Questions and answers on an antibody Fv against photosystem reaction center subunit H

The target is photosystem reaction center subunit H from an unclassified member of Candidatus Methanoperedenaceae, possibly one domain of it. Structures and outcomes alike are computed, not measured: every statement about binding is a prediction drawn from a modelled interface.

Target sequence: MAKILAKSLFNKNVMLMDGSRLGIATNVIMDSHGGELVYLVVKPDIGVDIEKYEKQDNSIKIPFIAVRAAKDYALVDETLLV

Starting design, heavy chain then light chain: VH: QVQLQESGAEVMKPGASVKISCKATGYTFPGPLNEWVKQRPGHGLEWIGEIERIDGEEYYNEKFKGKATFTADTSSNTAYMQLSSLTSEDSAVYYCARLGISFDYWGQGTTLTVSS VL: DIELTQSPATLSVTPGDSVSLSCRASQSVDIFVHWYQQKSHESPRLLIKYATISSSGIPSRFSGSGSGTDFTLSINSVETEDFGMYFCQQSYDEPFTFGGGTKLEIK

This is the structural model for those sequences.
């Protein structure tokens, strides 16, 4: 987890496990103490139901524990959001 | 239900070009990625590349750069792959697909025969 | 490119047997491996996504396991409709690649 560069996540497609696109990764939130990634900030696509996600300004935030990074996209494991 | 419908079988001569279509139905918004896959007996399945339907970005397997060209028409939910400078090595079944993302949607396959 | 090596190339079994199909990646692909069934003259059909998750409508006798480099598709009590080709595919890094396949055939 600590070896994922924050800027390597910028502008990646963020996909759900059902194949739908959640949106685009725009930022990360780190733990100020250890510098560990805590949240992935996602700008959701227009029309995506975002009520079940925690909000961050005009975006949503996904706990980083639920994020799996492939080289070209990020996957949200929705089973880890509860 | 999402359905991918490809254009019909083609018989072509060496040196020609062909354009294969893949029309998607059953969802309001085109999926973000449209994959193309080649299948030949004895060579298995080969990923040719993909087109990102929202921003039109194209990603190619280096092996197919210069051979394949992707386009998309979002108003008709149709993706296209053009194969140029055909040789007998291009004879195969070509699938459009959505690979590795939750829903598995494959076209029925387009058989291309290039005969000299 | 990430190579996926499937073994064995051919499995000859009797309906009712349980089998395991192997897929080994040349480098870690985390959970980004998917399994497909392809019957003669048909398009591939997704069985298992992300190493372990059954696709919608897939019989419970199909299951997947593994992460990193070693992946397994298990079929408990093979039925006659299960004979055909099985492919693994990685979606970790471009170019996405497929294994060479395992043919499941009647003994």
């Amino acid at each position: 987890m600590a070896k994922i560069l924050a800027k390597s996540l910028f502008n990646k497609n963020v996909m759900l496990m059902d194949g739908s696109r959640l949106g685009i990764a725009t930022n990360v939130i780190m733990d100020s103490h250890g510098g560990e990634l805590v949240y992935l900030v996602v700008k959701p696509d227009i029309g995506v139901d975002i009520e079940k996600y925690e909000k961050q300004d005009n975006s949503i935030k996904i706990p980083f524990i639920a994020v799996r990074a492939a080289k070209d996209y990020a996957l949200v494991d929705e089973t880890l959001l509860v | 239900q999402v359905q991918l419908q490809e254009s019909g079988a083609e018989v072509m001569k060496p040196g020609a070009s062909v354009k294969i279509s893949c029309k998607a139905t059953g969802y309001t918004f085109p999926g973000p990625l449209n994959e193309w896959v080649k299948q030949r007996p004895g060579h298995g399945l080969e990923w040719i590349g993909e087109i990102e339907r929202i921003d039109g970005e194209e990603y190619y397997n280096e092996k197919f750069k210069g051979k394949a060209t992707f386009t998309a028409d979002t108003s008709s939910n149709t993706a296209y792959m053009q194969l140029s400078s055909l040789t007998s090595e291009d004879s195969a079944v070509y699938y459009c697909a959505r690979l590795g993302i939750s829903f598995d949607y494959w076209g029925q396959g387009t058989t291309l025969t290039v005969s000299s | 490119d990430i190579e996926l090596t499937q073994s064995p190339a051919t499995l000859s079994v009797t309906p009712g047997d349980s089998v395991s199909l192997s897929c080994r990646a040349s480098q870690s692909v985390d959970i980004f491996v998917h399994w497909y069934q392809q019957k003669s003259h048909e398009s591939p059909r997704l069985l298992i996504k992300y190493a372990t998750i059954s696709s919608s409508g897939i019989p419970s006798r199909f299951s997947g396991s593994g992460s990193g480099t070693d992946f397994t598709l298990s079929i408990n009590s093979v039925e006659t409709e299960d004979f055909g080709m099985y492919f693994c595919q990685q979606s970790y890094d471009e170019p996405f690649t497929f294994g060479g396949g395992t043919k499941l055939e009647i003994k």

How does the starting design sit? Residues are numbered sequentially along each chain. The heavy chain covers a target loop around Met15 to Arg21. Its Ser102 side chain hydrogen-bonds to the backbone of target Asp18 and Gly19, Ile101 packs against Met15 and Gly19, and Glu52 pairs with Arg21. The light chain covers the strand from Arg68 to Leu75. Its Phe32 lies across Arg68, Ala69, Ala70, Tyr73 and Leu75, Asp30 forms a salt bridge with Arg68, and Asp93 forms one with Lys71. Light-chain Tyr50 and Ile53 reach Met17. Each design below changes the running best, which is replaced only when a design is predicted to be better.

How do light-chain asparagine in place of Phe32, tryptophan in place of Tyr92 and isoleucine in place of Asp93 look for binding?
Result: Poor; binding is predicted to deteriorate sharply, and the running best stays. Phe32 had covered five target residues, Tyr92 had packed on Ala70, and Asp93 had paired with Lys71. The model finds no dependable pose for the new trio. One likely reason is that small, polar asparagine cannot replace phenylalanine's greasy surface.

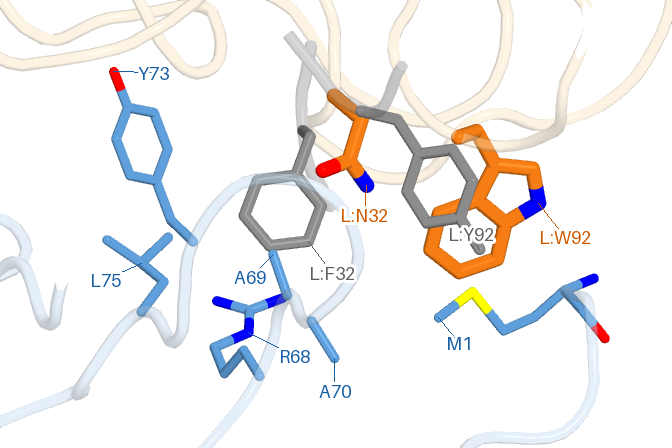
Light-chain asparagine in place of Phe32 and tryptophan in place of Tyr92, with the old side chains gray, the new ones orange and target residues Met1, Arg68, Ala69, Ala70, Tyr73 and Leu75 blue. The close-ups each come from a single predicted structure, whose polar contacts are dashed; the description keeps to bonds found in a majority of the models.

Is this binder improved by light-chain tyrosine in place of Phe32, tryptophan in place of Tyr50 and leucine in place of Asp93?
Result: It appears not; predicted binding is far worse, and the running best is unchanged. Tyr50 had packed on target Met17 and Leu75. Again no reliable placement emerges, so the new contacts cannot be read. Leucine has no charge to offer Lys71, which may contribute, but the three mutations cannot be separated.

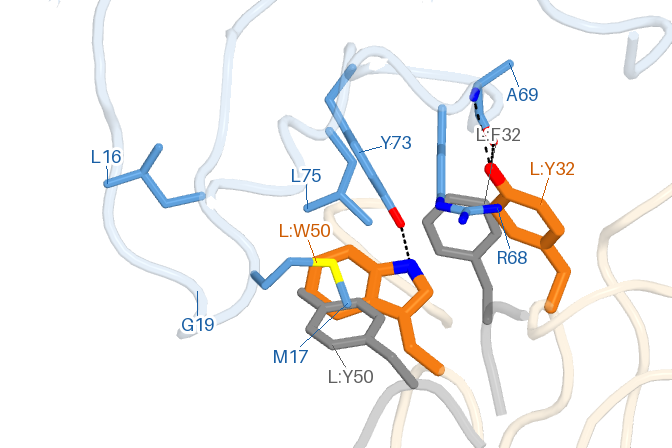
Light-chain tyrosine in place of Phe32 and tryptophan in place of Tyr50, near target residues Leu16, Met17, Gly19, Arg68, Ala69, Tyr73 and Leu75.

Would you expect heavy-chain serine in place of Gly100 and phenylalanine in place of Ile101, with light-chain asparagine in place of Asp30, to loosen this binder's hold on the target?
Result: Yes, it is predicted to loosen greatly; this design is dropped. Gly100 had only grazed Tyr73, while Ile101 had packed on Met15 and Gly19. The modelled complex is too uncertain to show what replaces them. Asparagine is uncharged, so losing the Asp30 salt bridge to Arg68 is a plausible part of the cost.

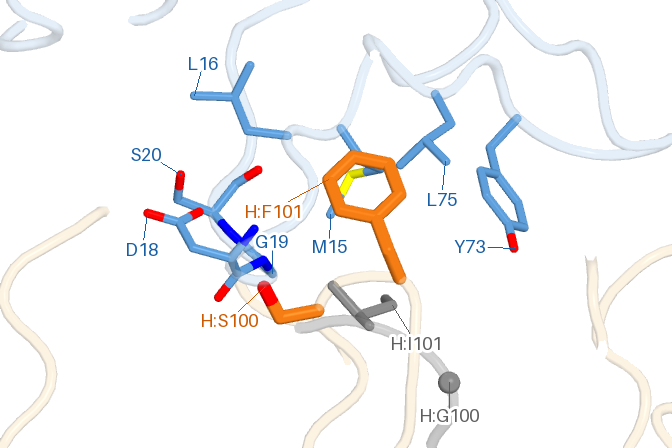
Heavy-chain phenylalanine in place of Ile101 and serine in place of Gly100, laid onto the earlier design's pose, near target residues Met15, Leu16, Asp18, Gly19, Ser20, Tyr73 and Leu75.

How do heavy-chain aspartate in place of Ser102, light-chain tryptophan in place of Asp30 and glycine in place of Ile53 look for binding?
Result: Poor; a large loss is predicted, and the running best stands. Ser102 had held the backbone of Asp18 and Gly19, and Ile53 had packed on Met17. With no trustworthy pose, their fate is unknown. An aspartate beside target Asp18 would bring two negative charges together, which may hurt.

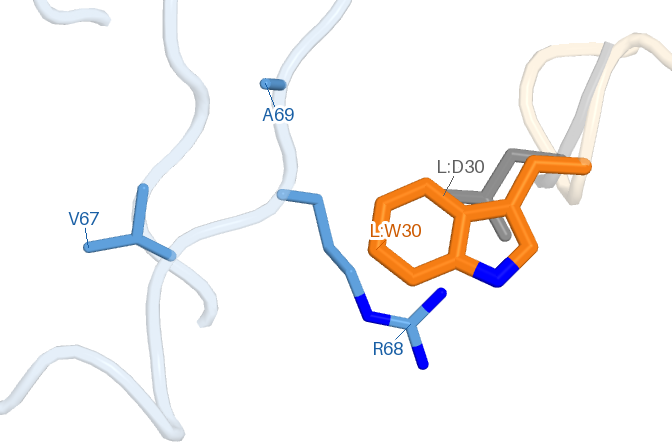
Light-chain tryptophan in place of Asp30, laid onto the earlier design's pose, near target residues Val67, Arg68 and Ala69.

Is this binder improved by heavy-chain glutamine in place of Leu99 and light-chain glutamate in place of Asp93?
Result: It appears so; binding is predicted to improve, and this design becomes the running best. Leu99 had no steady target contact, whereas the Gln99 side chain hydrogen-bonds to the backbone of Asp18. Glu93 keeps the salt bridge to Lys71. The pose also shifts, and light-chain Tyr50 gains a side-chain hydrogen bond to the backbone of Met17. Keeping an acid opposite Lys71 probably suits this spot.

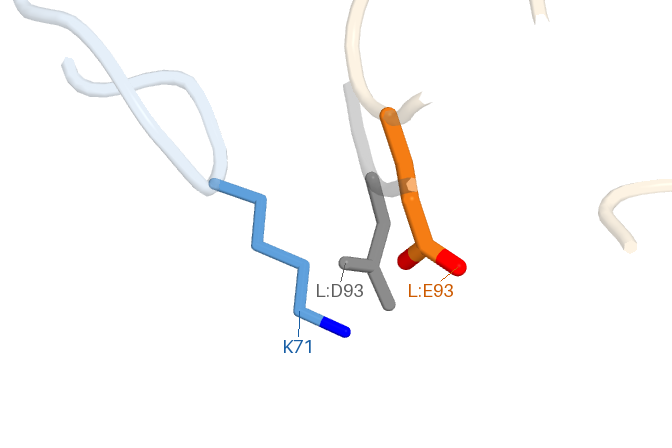
Light-chain glutamate in place of Asp93, near target residue Lys71.

Would you expect light-chain isoleucine in place of Phe32 and aspartate in place of Ser91 to loosen this binder's hold on the target?
Result: Yes, it is predicted to loosen greatly, so neither mutation is kept. Ser91 had hydrogen-bonded to target Tyr73 through both its backbone and its side chain. The model settles on no clear arrangement. Isoleucine is greasy but smaller than phenylalanine and not aromatic, so it may cover the strand less well.

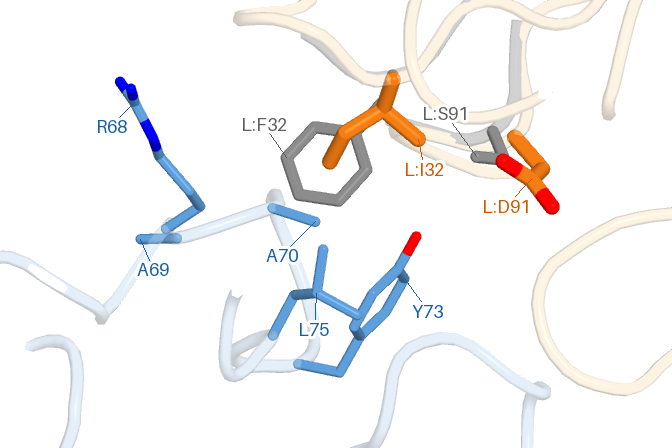
Light-chain isoleucine in place of Phe32 and aspartate in place of Ser91, laid onto the earlier design's pose, near target residues Arg68, Ala69, Ala70, Tyr73 and Leu75.

How do heavy-chain lysine in place of Gly100, light-chain arginine in place of Glu94 and aspartate in place of Phe96 look for binding?
Result: Promising; binding is predicted to improve, and all three mutations are carried forward. Lys100 now packs on Asp18 and Gly19, while heavy-chain Gln99 loses its hydrogen bond to Asp18. Neither light-chain position has a steady target contact before or after. Lysine's positive charge near Asp18 may help, though its share of the gain is not isolated.

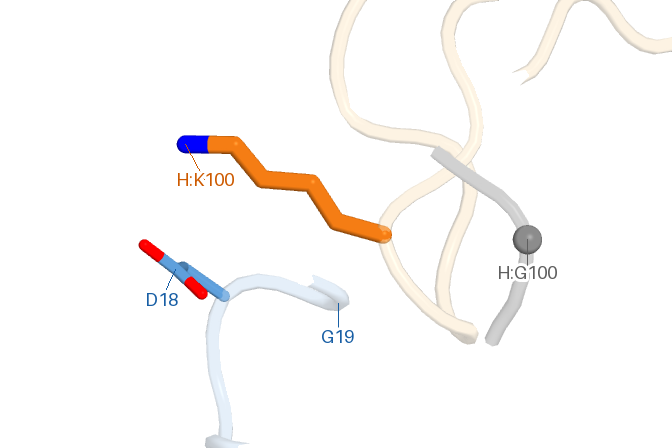
Heavy-chain lysine in place of Gly100, with the old binder laid onto the new pose, near target residues Asp18 and Gly19.

Is this binder improved by heavy-chain threonine in place of Glu58 and alanine in place of Ile101, with light-chain valine in place of Ile53?
Result: It appears not; predicted binding is about the same, and the running best stays. Ala101 keeps Tyr73 but gives up Met15 and Gly19, and Val53 only brushes Met17. Position 58 touches nothing steadily either way. As the pose shifts, heavy-chain Lys100 trades Asp18 and Gly19 for Met15 and a salt bridge to Asp72, while light-chain Tyr50 loses its hydrogen bond to Met17. The gains and losses may simply offset.

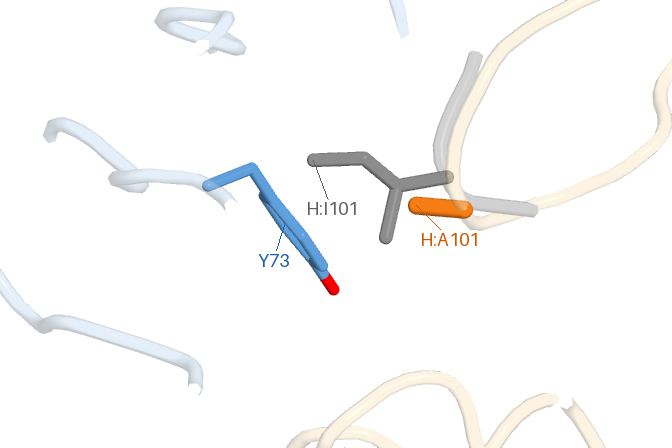
Heavy-chain alanine in place of Ile101, with the old binder laid onto the new pose, near target residue Tyr73.

Would you expect heavy-chain glycine in place of Ser102, with light-chain isoleucine in place of Phe32 and aspartate in place of Ser91, to loosen this binder's hold on the target?
Result: Yes, it is predicted to loosen greatly; the running best remains. Ile32 keeps only Ala70 of Phe32's five partners. Asp91 swaps its hydrogen bonds to Tyr73 for a salt bridge to Lys71. Ser102 had no steady contact by this stage, and the pose moves again. The smaller side chain at position 32 is a likely contributor.

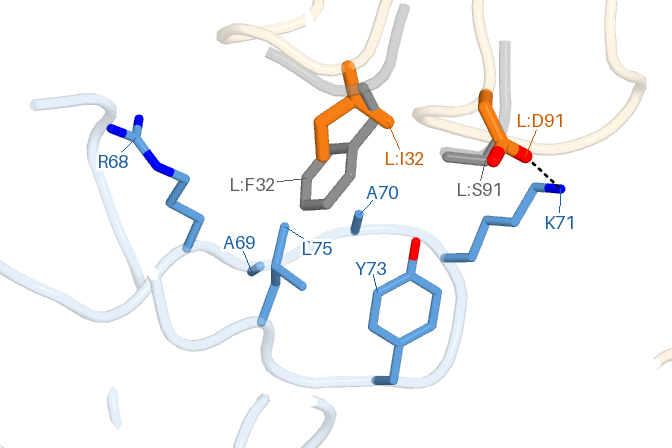
Light-chain isoleucine in place of Phe32 and aspartate in place of Ser91, near target residues Arg68, Ala69, Ala70, Lys71, Tyr73 and Leu75.

How do heavy-chain proline in place of Arg53 and alanine in place of Ile101, with light-chain aspartate in place of Ser91, look for binding?
Result: Promising; binding is predicted to improve, and this design becomes the running best. Yet Ala101 only skims Met17, Asp18 and Gly19, Asp91 only skims Ala70 and Lys71, and position 53 has no steady contact before or after. Light-chain Glu93 loses Lys71. In return, the light-chain Lys49 side chain hydrogen-bonds to the backbone of Met17, and Asp30 also packs on Arg68. These contacts do not clearly explain the gain.

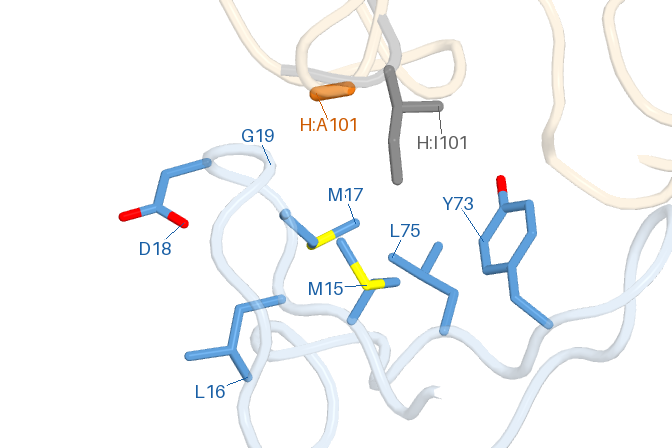
Heavy-chain alanine in place of Ile101, near target residues Met15, Leu16, Met17, Asp18, Gly19, Tyr73 and Leu75.

Is this binder improved by light-chain tryptophan in place of Asp30, phenylalanine in place of Ile53 and histidine in place of Arg94?
Result: It appears not; predicted binding is far worse, and nothing is carried forward. Asp30 had both packed on and paired with Arg68, Ile53 had packed on Met17, and Arg94 had packed on Lys71 despite their like charges. The new pose cannot be trusted. Tryptophan has no negative charge for Arg68, which may matter here.

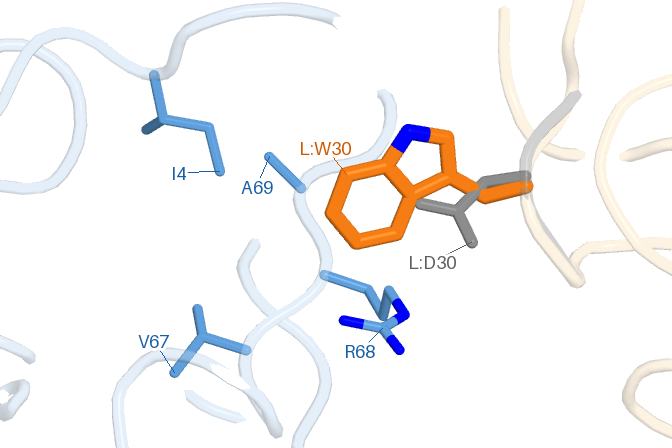
Light-chain tryptophan in place of Asp30, laid onto the earlier design's pose, near target residues Ile4, Val67, Arg68 and Ala69.

Would you expect light-chain methionine in place of Tyr50, serine in place of Arg94 and glutamine in place of Asp96 to loosen this binder's hold on the target?
Result: Yes, a large loosening is predicted, and the running best holds. Met50 still packs on Met17 and Leu75, and Ser94 still packs on Lys71. Gln96, being uncharged, gives up Asp96's salt bridge to Lys71 for a hydrogen bond to Asp72, a plausible cost. Elsewhere, light-chain Lys49 loses Met17 and Tyr92 loses Ala70.

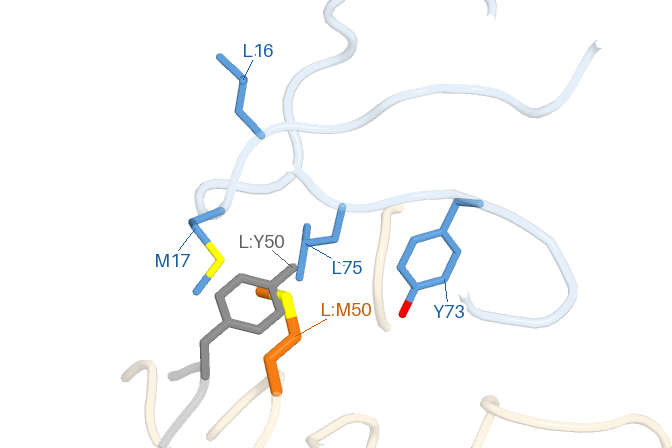
Light-chain methionine in place of Tyr50, near target residues Leu16, Met17, Tyr73 and Leu75.

How do light-chain threonine in place of Asp30, aspartate in place of Lys49 and valine in place of Tyr92 look for binding?
Result: Poor; binding is predicted to worsen plainly, and the running best stays. Thr30 merely grazes Met1 and Arg68, and Asp49 loses the hydrogen bond to Met17. Val92 retains both the packing on Ala70 and the backbone hydrogen bond with Lys71. The lost charge pairing with Arg68 may account for some of the decline.

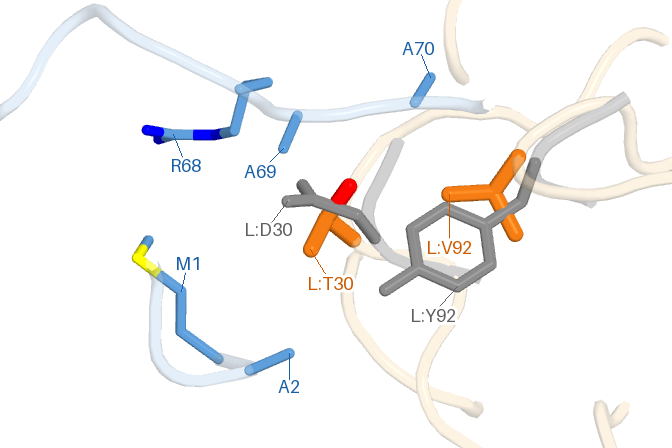
Light-chain valine in place of Tyr92 and threonine in place of Asp30, near target residues Met1, Ala2, Arg68, Ala69 and Ala70.

Is this binder improved by light-chain isoleucine in place of Asp30, threonine in place of Phe32 and glycine in place of Ile53?
Result: It appears not; predicted binding is far worse, and the design is set aside. The mutations replace the partner of Arg68, the broad cover over the strand and the packing on Met17. No dependable pose follows. Threonine and glycine are both much smaller than what they replace, so lost greasy contact is a reasonable suspicion.

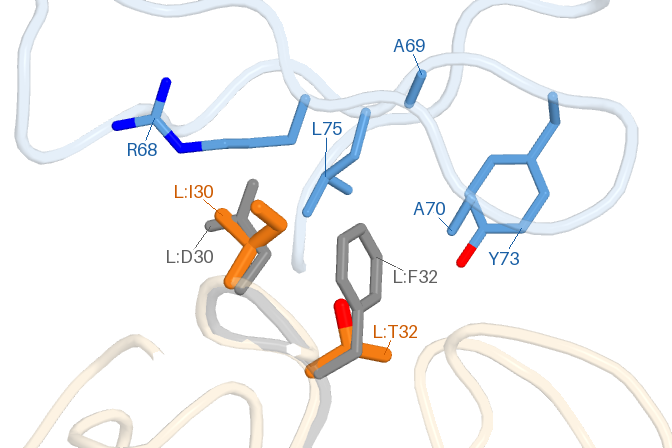
Light-chain threonine in place of Phe32 and isoleucine in place of Asp30, laid onto the earlier design's pose, near target residues Arg68, Ala69, Ala70, Tyr73 and Leu75.

Would you expect heavy-chain aspartate in place of Glu50, with light-chain asparagine in place of Tyr50 and threonine in place of Asp91, to loosen this binder's hold on the target?
Result: Yes, it is predicted to loosen greatly, so the running best is kept. New polar links do appear: heavy-chain Asp50 pairs with Lys71, Asn50 hydrogen-bonds to the backbone of Met17, and Thr91 hydrogen-bonds to Tyr73. But Asn50 no longer packs on Met17, the pose shifts, and light-chain Lys49 loses its hydrogen bond there. Asparagine's smaller, more polar side chain may be a poor substitute for tyrosine.

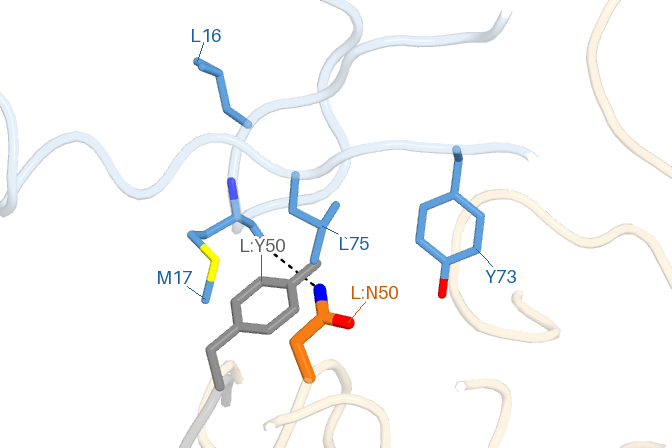
Light-chain asparagine in place of Tyr50, near target residues Leu16, Met17, Tyr73 and Leu75.

Which design is best overall? It is the one that brought in heavy-chain Pro53 and Ala101 with light-chain Asp91, on top of the earlier heavy-chain Gln99 and Lys100 and light-chain Glu93, Arg94 and Asp96. It is predicted to bind far better than the start.

Final design, heavy chain then light chain: VH: QVQLQESGAEVMKPGASVKISCKATGYTFPGPLNEWVKQRPGHGLEWIGEIEPIDGEEYYNEKFKGKATFTADTSSNTAYMQLSSLTSEDSAVYYCARQKASFDYWGQGTTLTVSS VL: DIELTQSPATLSVTPGDSVSLSCRASQSVDIFVHWYQQKSHESPRLLIKYATISSSGIPSRFSGSGSGTDFTLSINSVETEDFGMYFCQQDYERPDTFGGGTKLEIK

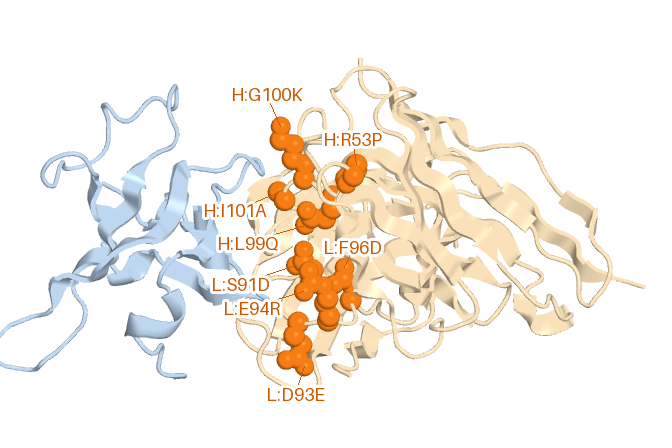
The whole final complex, with the target pale blue, the binder pale orange and the side chains that differ from the start shown as orange spheres.

What does this target want from a binder? The predictions favor a light chain that keeps phenylalanine at position 32, over Arg68, Ala69, Ala70, Tyr73 and Leu75. Asparagine, tyrosine, isoleucine and threonine all accompany large predicted losses there, though always alongside other mutations. They also favor aspartate at light-chain position 30, facing Arg68; every uncharged replacement tried comes with a loss, again never alone.

Around Met17, the predictions favor light-chain Tyr50, with Lys49 and Ile53 beside it. Tryptophan, methionine and asparagine at position 50 all appear in much weaker designs. At position 53, valine appears in a design of unchanged binding, while glycine and phenylalanine appear only in failures.

Near Lys71, acids look useful. Glutamate is tolerated at light-chain position 93 where isoleucine and leucine are not, and Asp96 supplies the salt bridge in the final design. Near Asp18 and Gly19, heavy-chain Lys100 fits, and a large side chain at position 101 seems unnecessary. What to avoid, then, is shrinking Phe32, removing the charge of Asp30 or replacing Tyr50. Because the mutations came in groups, these remain leanings, not proofs.